Target, a bacterial MoaD/ThiS family protein: MGSKATLRSTHEKLKPMEIVLNVFGPETSLNQKISVEPETDSLRDVLRALSERTQGPWNRLIRPDLTLEKGCVILVNGRNILSLENLETKIQDGDEITLTVLVTGG

Starting design, a 75-residue minibinder: PTLLEEFRRRVAGTPASERLRALYVDIFERNYNGFMEYAREADPGDPALLRDIEAMRAFFTSLLADFRAHAAREQ

Computed backbone of the complex, before any changes:
Amino acid sequence: MGSKATLRSTHEKLKPMEIVLNVFGPETSLNQKISVEPETDSLRDVLRALSERTQGPWNRLIRPDLTLEKGCVILVNGRNILSLENLETKIQDGDEITLTVLVTGG
Amino acid sequence: PTLLEEFRRRVAGTPASERLRALYVDIFERNYNGFMEYAREADPGDPALLRDIEAMRAFFTSLLADFRAHAAREQ
């Protein structure tokens, strides 16, 4: 193949990324690095990929329509997504995503 | 005192292995530092800052409760 044919290895959407995932709630504790292949780099697609790749406690915090269980907070590198672009917040390789439930009392 | 200083104090005051203490402090500190990078430059009345403050306080409470539950299991 001597011509400058377009290589088929170029991808327009799927890309592996690693995130640090924290999930904390009444009976849940998770802190680990997880690899996902979201369709885009949006938080929405990262959460969707998480739900599809593994079964875990985050599935009870994230409804099928990607809304949150009451009292759940999502942080991206310590920032509340409501202060960012919510589910359209861009996620980069190595980002830390925290799903946590507001806990009253001790 | 800062939320980070308070978190460290609460963790230090709970019977637990040093490994467990270090893990939870490290998790809180990383997220607190990310919040602080934004907060240092934000206007005090900015609604986005207020939401980040509320989220960081919620995280403090949830993470500390989770730490205490795991610490109790070590005993």

The site spans target strand residues such as F24, L75, E96, T98 and T100, the N77–N80 loop, and helical L82 and S83. The binder meets it with its second and third helices. All structures and outcomes here come from computational prediction, and none has been measured.

## Step 1: Y24Q and R30K

Mutating binder Y24 to glutamine and R30 to lysine is predicted to be severely damaging, and the complex cannot be placed reliably. In the starting design, Y24 grazes target F24 and S29, while R30 forms a salt bridge with target E96. Lysine keeps the positive charge, so charge loss does not explain the result.

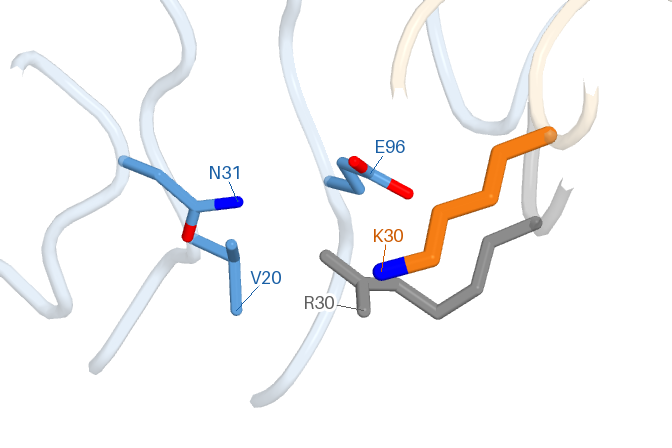
Binder R30K near target V20, N31 and E96, with the old side chain gray, the new one orange and target residues blue. These views use one predicted model apiece and draw its polar contacts as dashes; some don't hold up in repeat predictions, and the text doesn't count them.

## Step 2: F35Y and D52N

Together, F35Y and D52N are predicted to be very damaging, leaving the binding mode uncertain. Binder F35 only brushes target N77 and G78. D52 is more involved, forming a salt bridge with target R79 and hydrogen bonds to S83 and the N80 backbone. Asparagine lacks the charge for that bridge, which may matter, as may the added hydroxyl at 35.

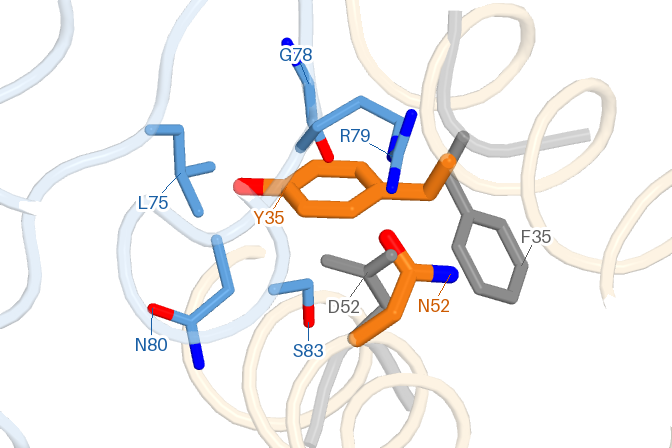
F35Y and D52N, overlaid on the earlier pose, with target G78, R79, N80 and S83.

## Step 3: D52N and L63E

Pairing D52N with L63E is also predicted to be highly damaging, with no dependable placement. The charge facing target R79 is again removed, and binder L63, which rests against target F24, becomes an acid poorly suited to an aromatic neighbor. Suspicion of D52N grows, but either mutation could be responsible.

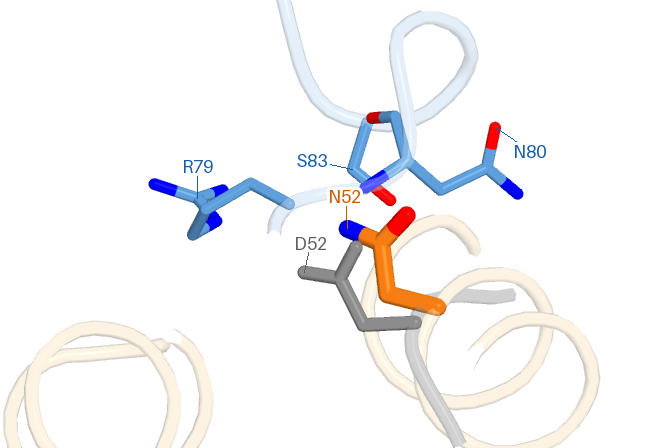
D52N, overlaid on the earlier pose, beside target R79, N80 and S83.

## Step 4: G34P and R51Y

The prediction for G34P with R51Y is damaging. Tyrosine keeps binder R51's contact with target L82, but the backbone hydrogen bond to N80 goes. Binder G34 lightly touches target N77 and R79, whereas proline brushes only N77 and may distort the second helix. Farther away, binder H70 loses its hydrogen bond to target S29.

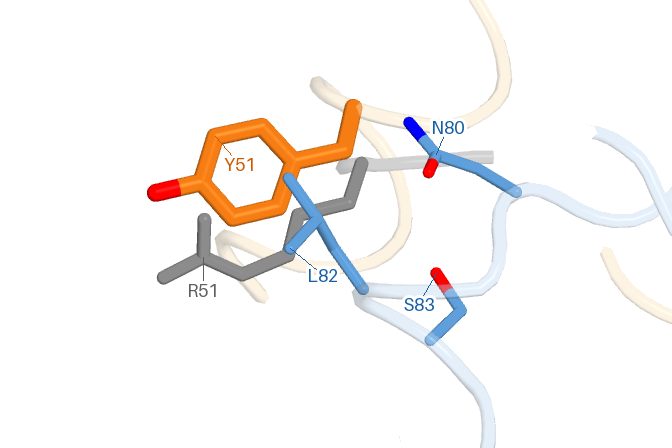
R51Y beside target N80, L82 and S83.

## Step 5: Y38K and F59M

Introducing Y38K and F59M is predicted to be strongly damaging, and no trustworthy arrangement emerges. Binder Y38 lies against target R79, where a lysine would bring like charges together. Binder F59 covers target F24, L75, T98 and T100, a patch that flexible methionine may fill less well than a flat ring.

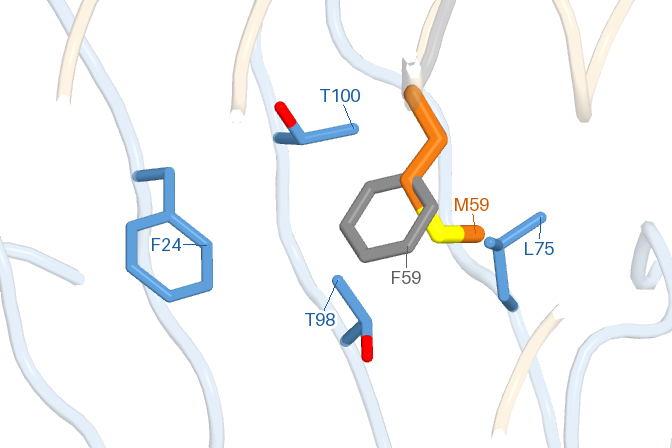
F59M, overlaid on the earlier pose, with target F24, L75, T98 and T100.

## Step 6: N31S and A58F

N31S plus A58F is predicted to do severe damage, leaving the binder's position unresolved. Binder N31 sits against target G78 and hydrogen-bonds to its backbone and to E96. Serine may be too short to do the same. Binder A58 meets target L102, where phenylalanine could be too bulky.

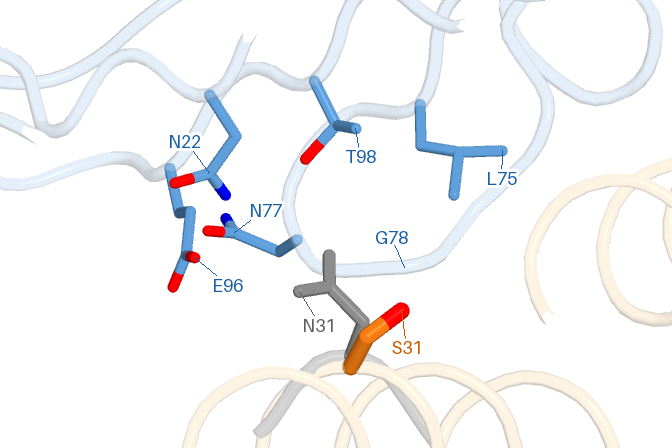
N31S, overlaid on the earlier pose, near target N77, G78, E96 and T98.

## Step 7: Y24R and R30K

Y24R with R30K is predicted to be tolerated, making little difference, and the starting design remains the current lead. Binder R24 finds no stable partner, and K30 only grazes target E96 where arginine made a salt bridge. The hydrogen bonds from binder R51 to target N80 and binder H70 to target S29 also go.

The bridge therefore seems dispensable in this setting. This variant differs from step 1 only at position 24, which implicates glutamine there, at least alongside K30, although the contacts do not show why.

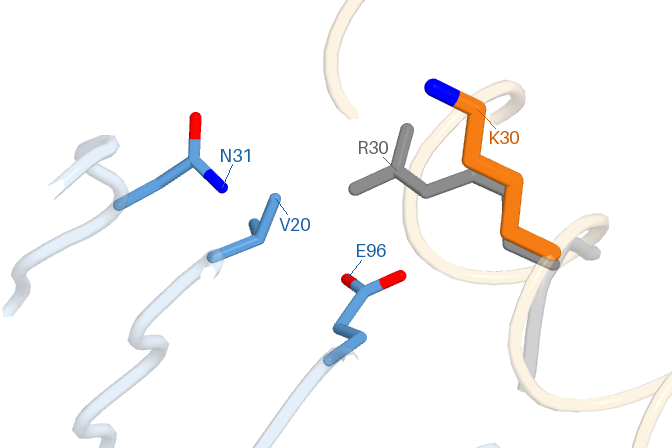
R30K with target V20, N31 and E96.

## Step 8: R30E and A58S

The R30E and A58S pair is predicted to be very damaging, with no reliable docking. Unlike lysine, glutamate at binder position 30 would face target E96 with a like charge, so repulsion is a plausible cause. Serine at 58 also brings a polar group to hydrophobic target L102.

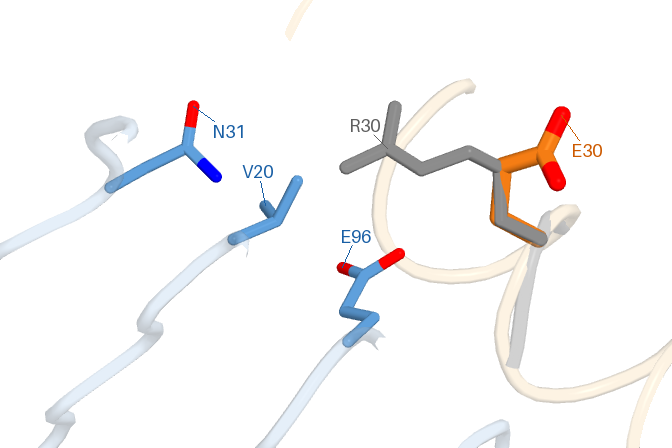
R30E, overlaid on the earlier pose, near target V20, N31 and E96.

## Step 9: I27T and L63M

Combining I27T and L63M is predicted to be strongly advantageous, and this variant becomes the current lead. Binder I27 contacts target F24 and N31, while the smaller threonine keeps only F24. Methionine at 63 stays against F24, as leucine did, and binder H70 gives up its hydrogen bond to target S29.

These contacts do not readily explain so large a gain. A smaller side chain and a more flexible one may settle better around the target's ring, but neither can be credited separately.

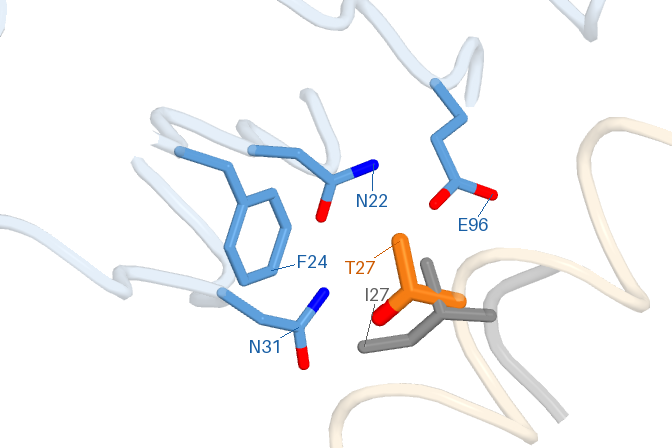
I27T among target N22, F24, N31 and E96.

## Step 10: N31K and G34T

On the new lead, N31K with G34T is predicted to be severely damaging, and the pose becomes uncertain. Binder N31 nestles against target G78 and bonds to its backbone, while binder G34 skims target N77 and R79. Both replacements add bulk, and may crowd this loop.

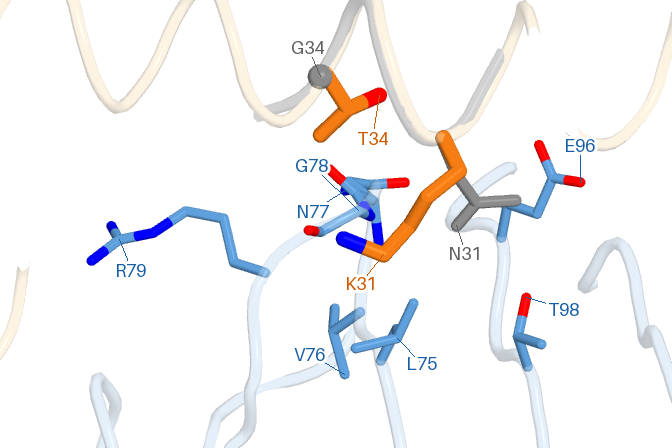
N31K and G34T, overlaid on the earlier pose, beside target N77, G78, R79 and E96.

## Step 11: Y38F and H70F

Y38F and H70F are jointly predicted to be advantageous, and both carry forward into the current lead. Binder F38 keeps tyrosine's contact with target R79, suggesting that the ring suffices. At 70, phenylalanine gives up histidine's hydrogen bonds to the backbone of target G25, P26 and T28 but still lies along E27, T28 and S29.

Elsewhere, binder Y24 gains a hydrogen bond to target S29, and binder R73 a salt bridge with target E27. These may outweigh the lost bonds, though the two mutations' shares are unknown.

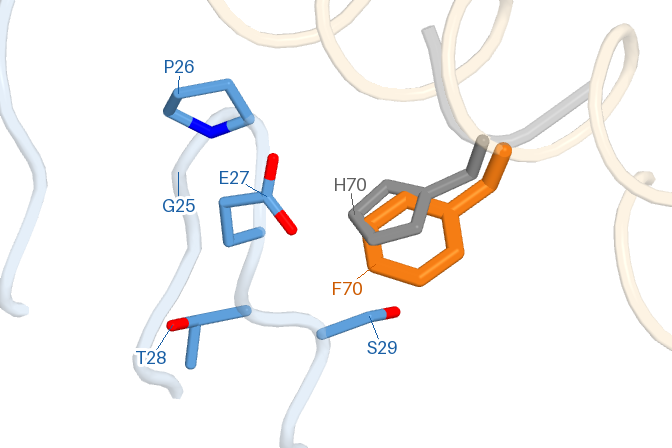
H70F alongside target G25, P26, E27, T28 and S29.

## Step 12: N31H and F59S

For N31H with F59S, the predicted effect is highly damaging, and no credible pose is found. Histidine may not reproduce binder N31's close fit and backbone bond at target G78. Serine removes the ring with which binder F59 covers target L75, T98 and T100, probably leaving a gap.

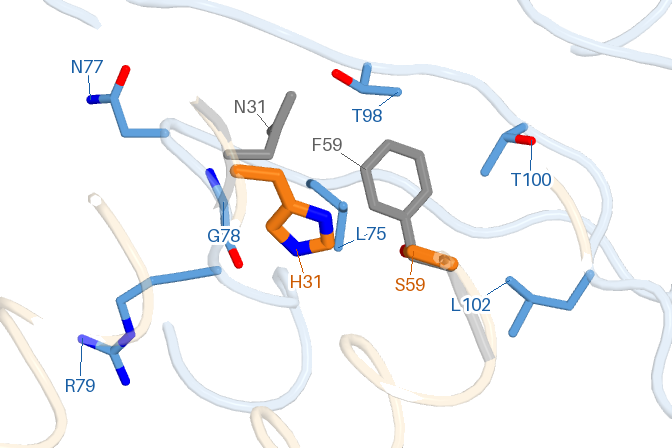
N31H and F59S, overlaid on the earlier pose, with target L75, G78, T98 and T100.

## Step 13: G34D and F38L

G34D and F38L are predicted to be very damaging as a pair, leaving the binder's placement in doubt. Aspartate adds bulk and charge where binder G34 skims target N77 and R79, and leucine removes the flat face that binder F38 offers R79. An acid near that arginine might seem attractive, but room and shape may matter more.

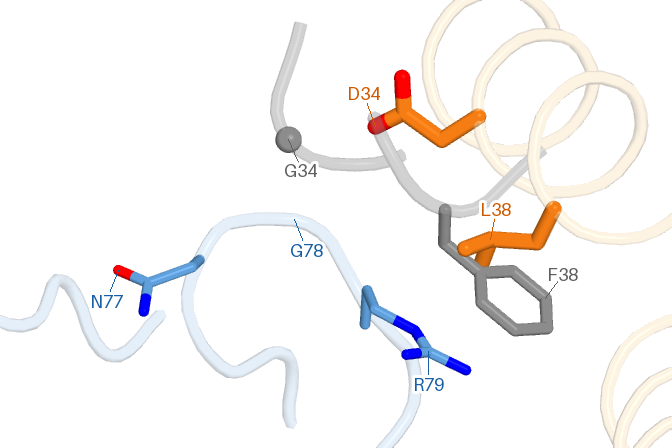
F38L and G34D by target N77, G78 and R79.

## Step 14: F35E and F38Y

Adding F35E while restoring tyrosine with F38Y is predicted to be damaging. Local contacts hardly change: binder position 35 still brushes target N77, G78 and R79, and Y38 rests on R79. However, binder A48 loses its hold on target S83, and binder D52 trades its bond to the target N80 backbone for one to S83. Losing the hydrophobic ring at 35 may shift the helices, but the reversion at 38 could also contribute.

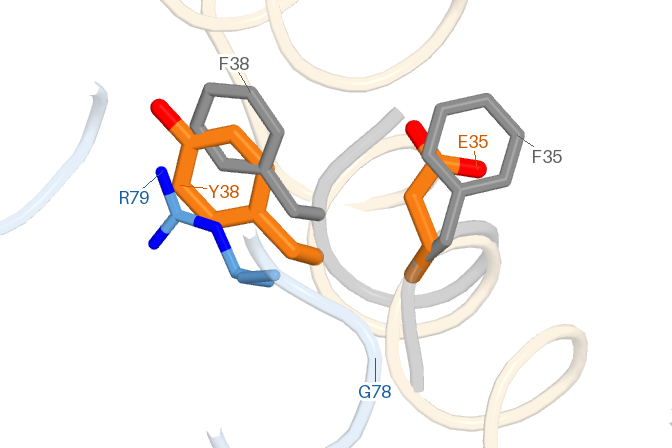
F35E and F38Y near target G78 and R79.

## Step 15: R30Y and R51K

R30Y combined with R51K is predicted to be severely damaging, with no convincing binding mode. Tyrosine cannot form binder R30's salt bridge to target E96. In the current lead, binder R51 leans on target L82 and hydrogen-bonds to its backbone and to S83. Lysine keeps the charge but may not span the same partners.

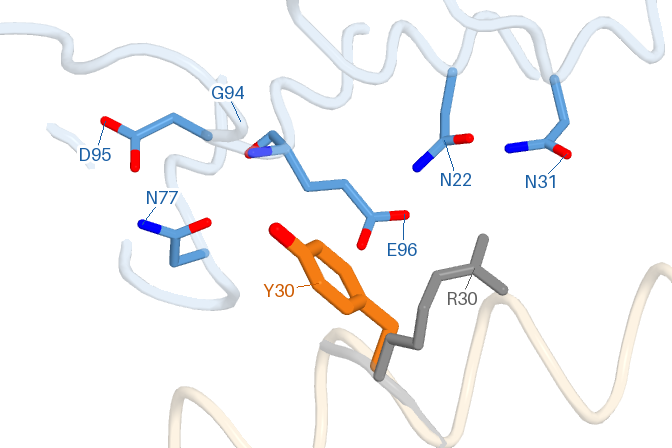
R30Y, overlaid on the earlier pose, near target N22, N31, N77 and E96.

## Step 16: L23M and R30V

L23M with R30V is predicted to be strongly damaging. Methionine keeps binder L23's contact with target F24 but exchanges target N31 for S29. Valine only grazes target E96, and the salt bridge disappears. Binder A48 eases off target S83, while binder D52 gains a bond to S83 and binder F70 reaches target P26.

Since step 7 tolerates losing the bridge, the trouble may be the loss of a long, positive side chain at 30, or the change at 23.

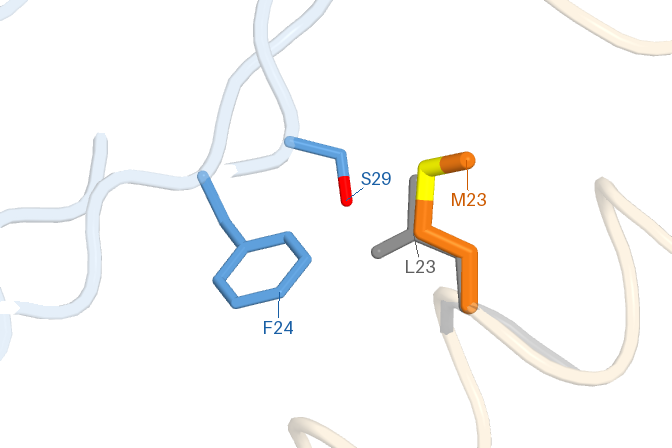
L23M with target F24 and S29, the old binder overlaid on the new pose.

## Step 17: A55L and A65I

The A55L and A65I pair is predicted to be tolerated, with essentially no net change, so the current lead stands. Binder L55 keeps alanine's contact with target N80 and reaches L102, while I65 turns a glancing touch on target V103 into a firm one. Binder D52 gains hydrogen bonds to target N80 and S83 but no longer nestles against R79, and binder A48 loses target S83. The gains and losses may cancel.

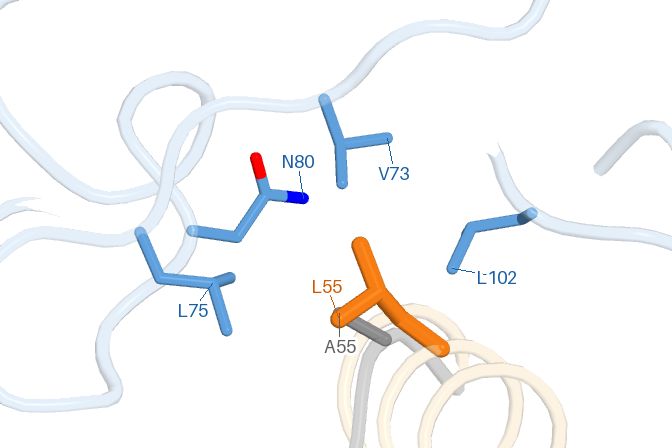
A55L among target V73, L75, N80 and L102.

## What the predictions favor

The best design is the lead from step 11, carrying I27T, Y38F, L63M and H70F. Its interface is confidently modelled, and it is predicted to bind far better than the start.

Final sequence: PTLLEEFRRRVAGTPASERLRALYVDTFERNYNGFMEFAREADPGDPALLRDIEAMRAFFTSMLADFRAFAAREQ

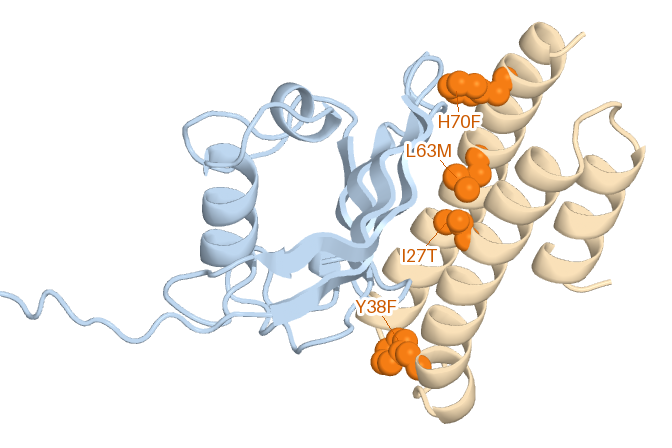
The final complex, with the target pale blue, the binder pale orange and side chains that differ from the start as orange spheres.

Because mutations come in pairs, preferences at single positions remain inferences. On the target's strands, the predictions favor an aromatic binder F59 over L75, T98 and T100. Around target F24, they favor uncharged side chains: binder L23, Y24, T27 and M63. Target E96 is best faced by a long, positive residue at binder position 30, as variants with glutamate, tyrosine or valine there fare poorly.

Along the target's N77–N80 loop, the favored binder has asparagine at 31 for the G78 backbone, glycine at 34, phenylalanine at 35, and both an aromatic ring at 38 and aspartate at 52 for R79. Binder A48 and R51 hold the adjoining target L82 and S83. At the other end, binder F70 and R73 engage the target's P26–S29 stretch, with R73 answering the charge of E27.

The predictions argue against crowding the target's G78 loop, shrinking binder F59, neutralizing binder D52, or placing an acid against target F24 or E96. Alanine remains the favored choice at binder position 58, beside target L102. Larger hydrophobic residues at 55 and 65 fit together, but bring no predicted gain.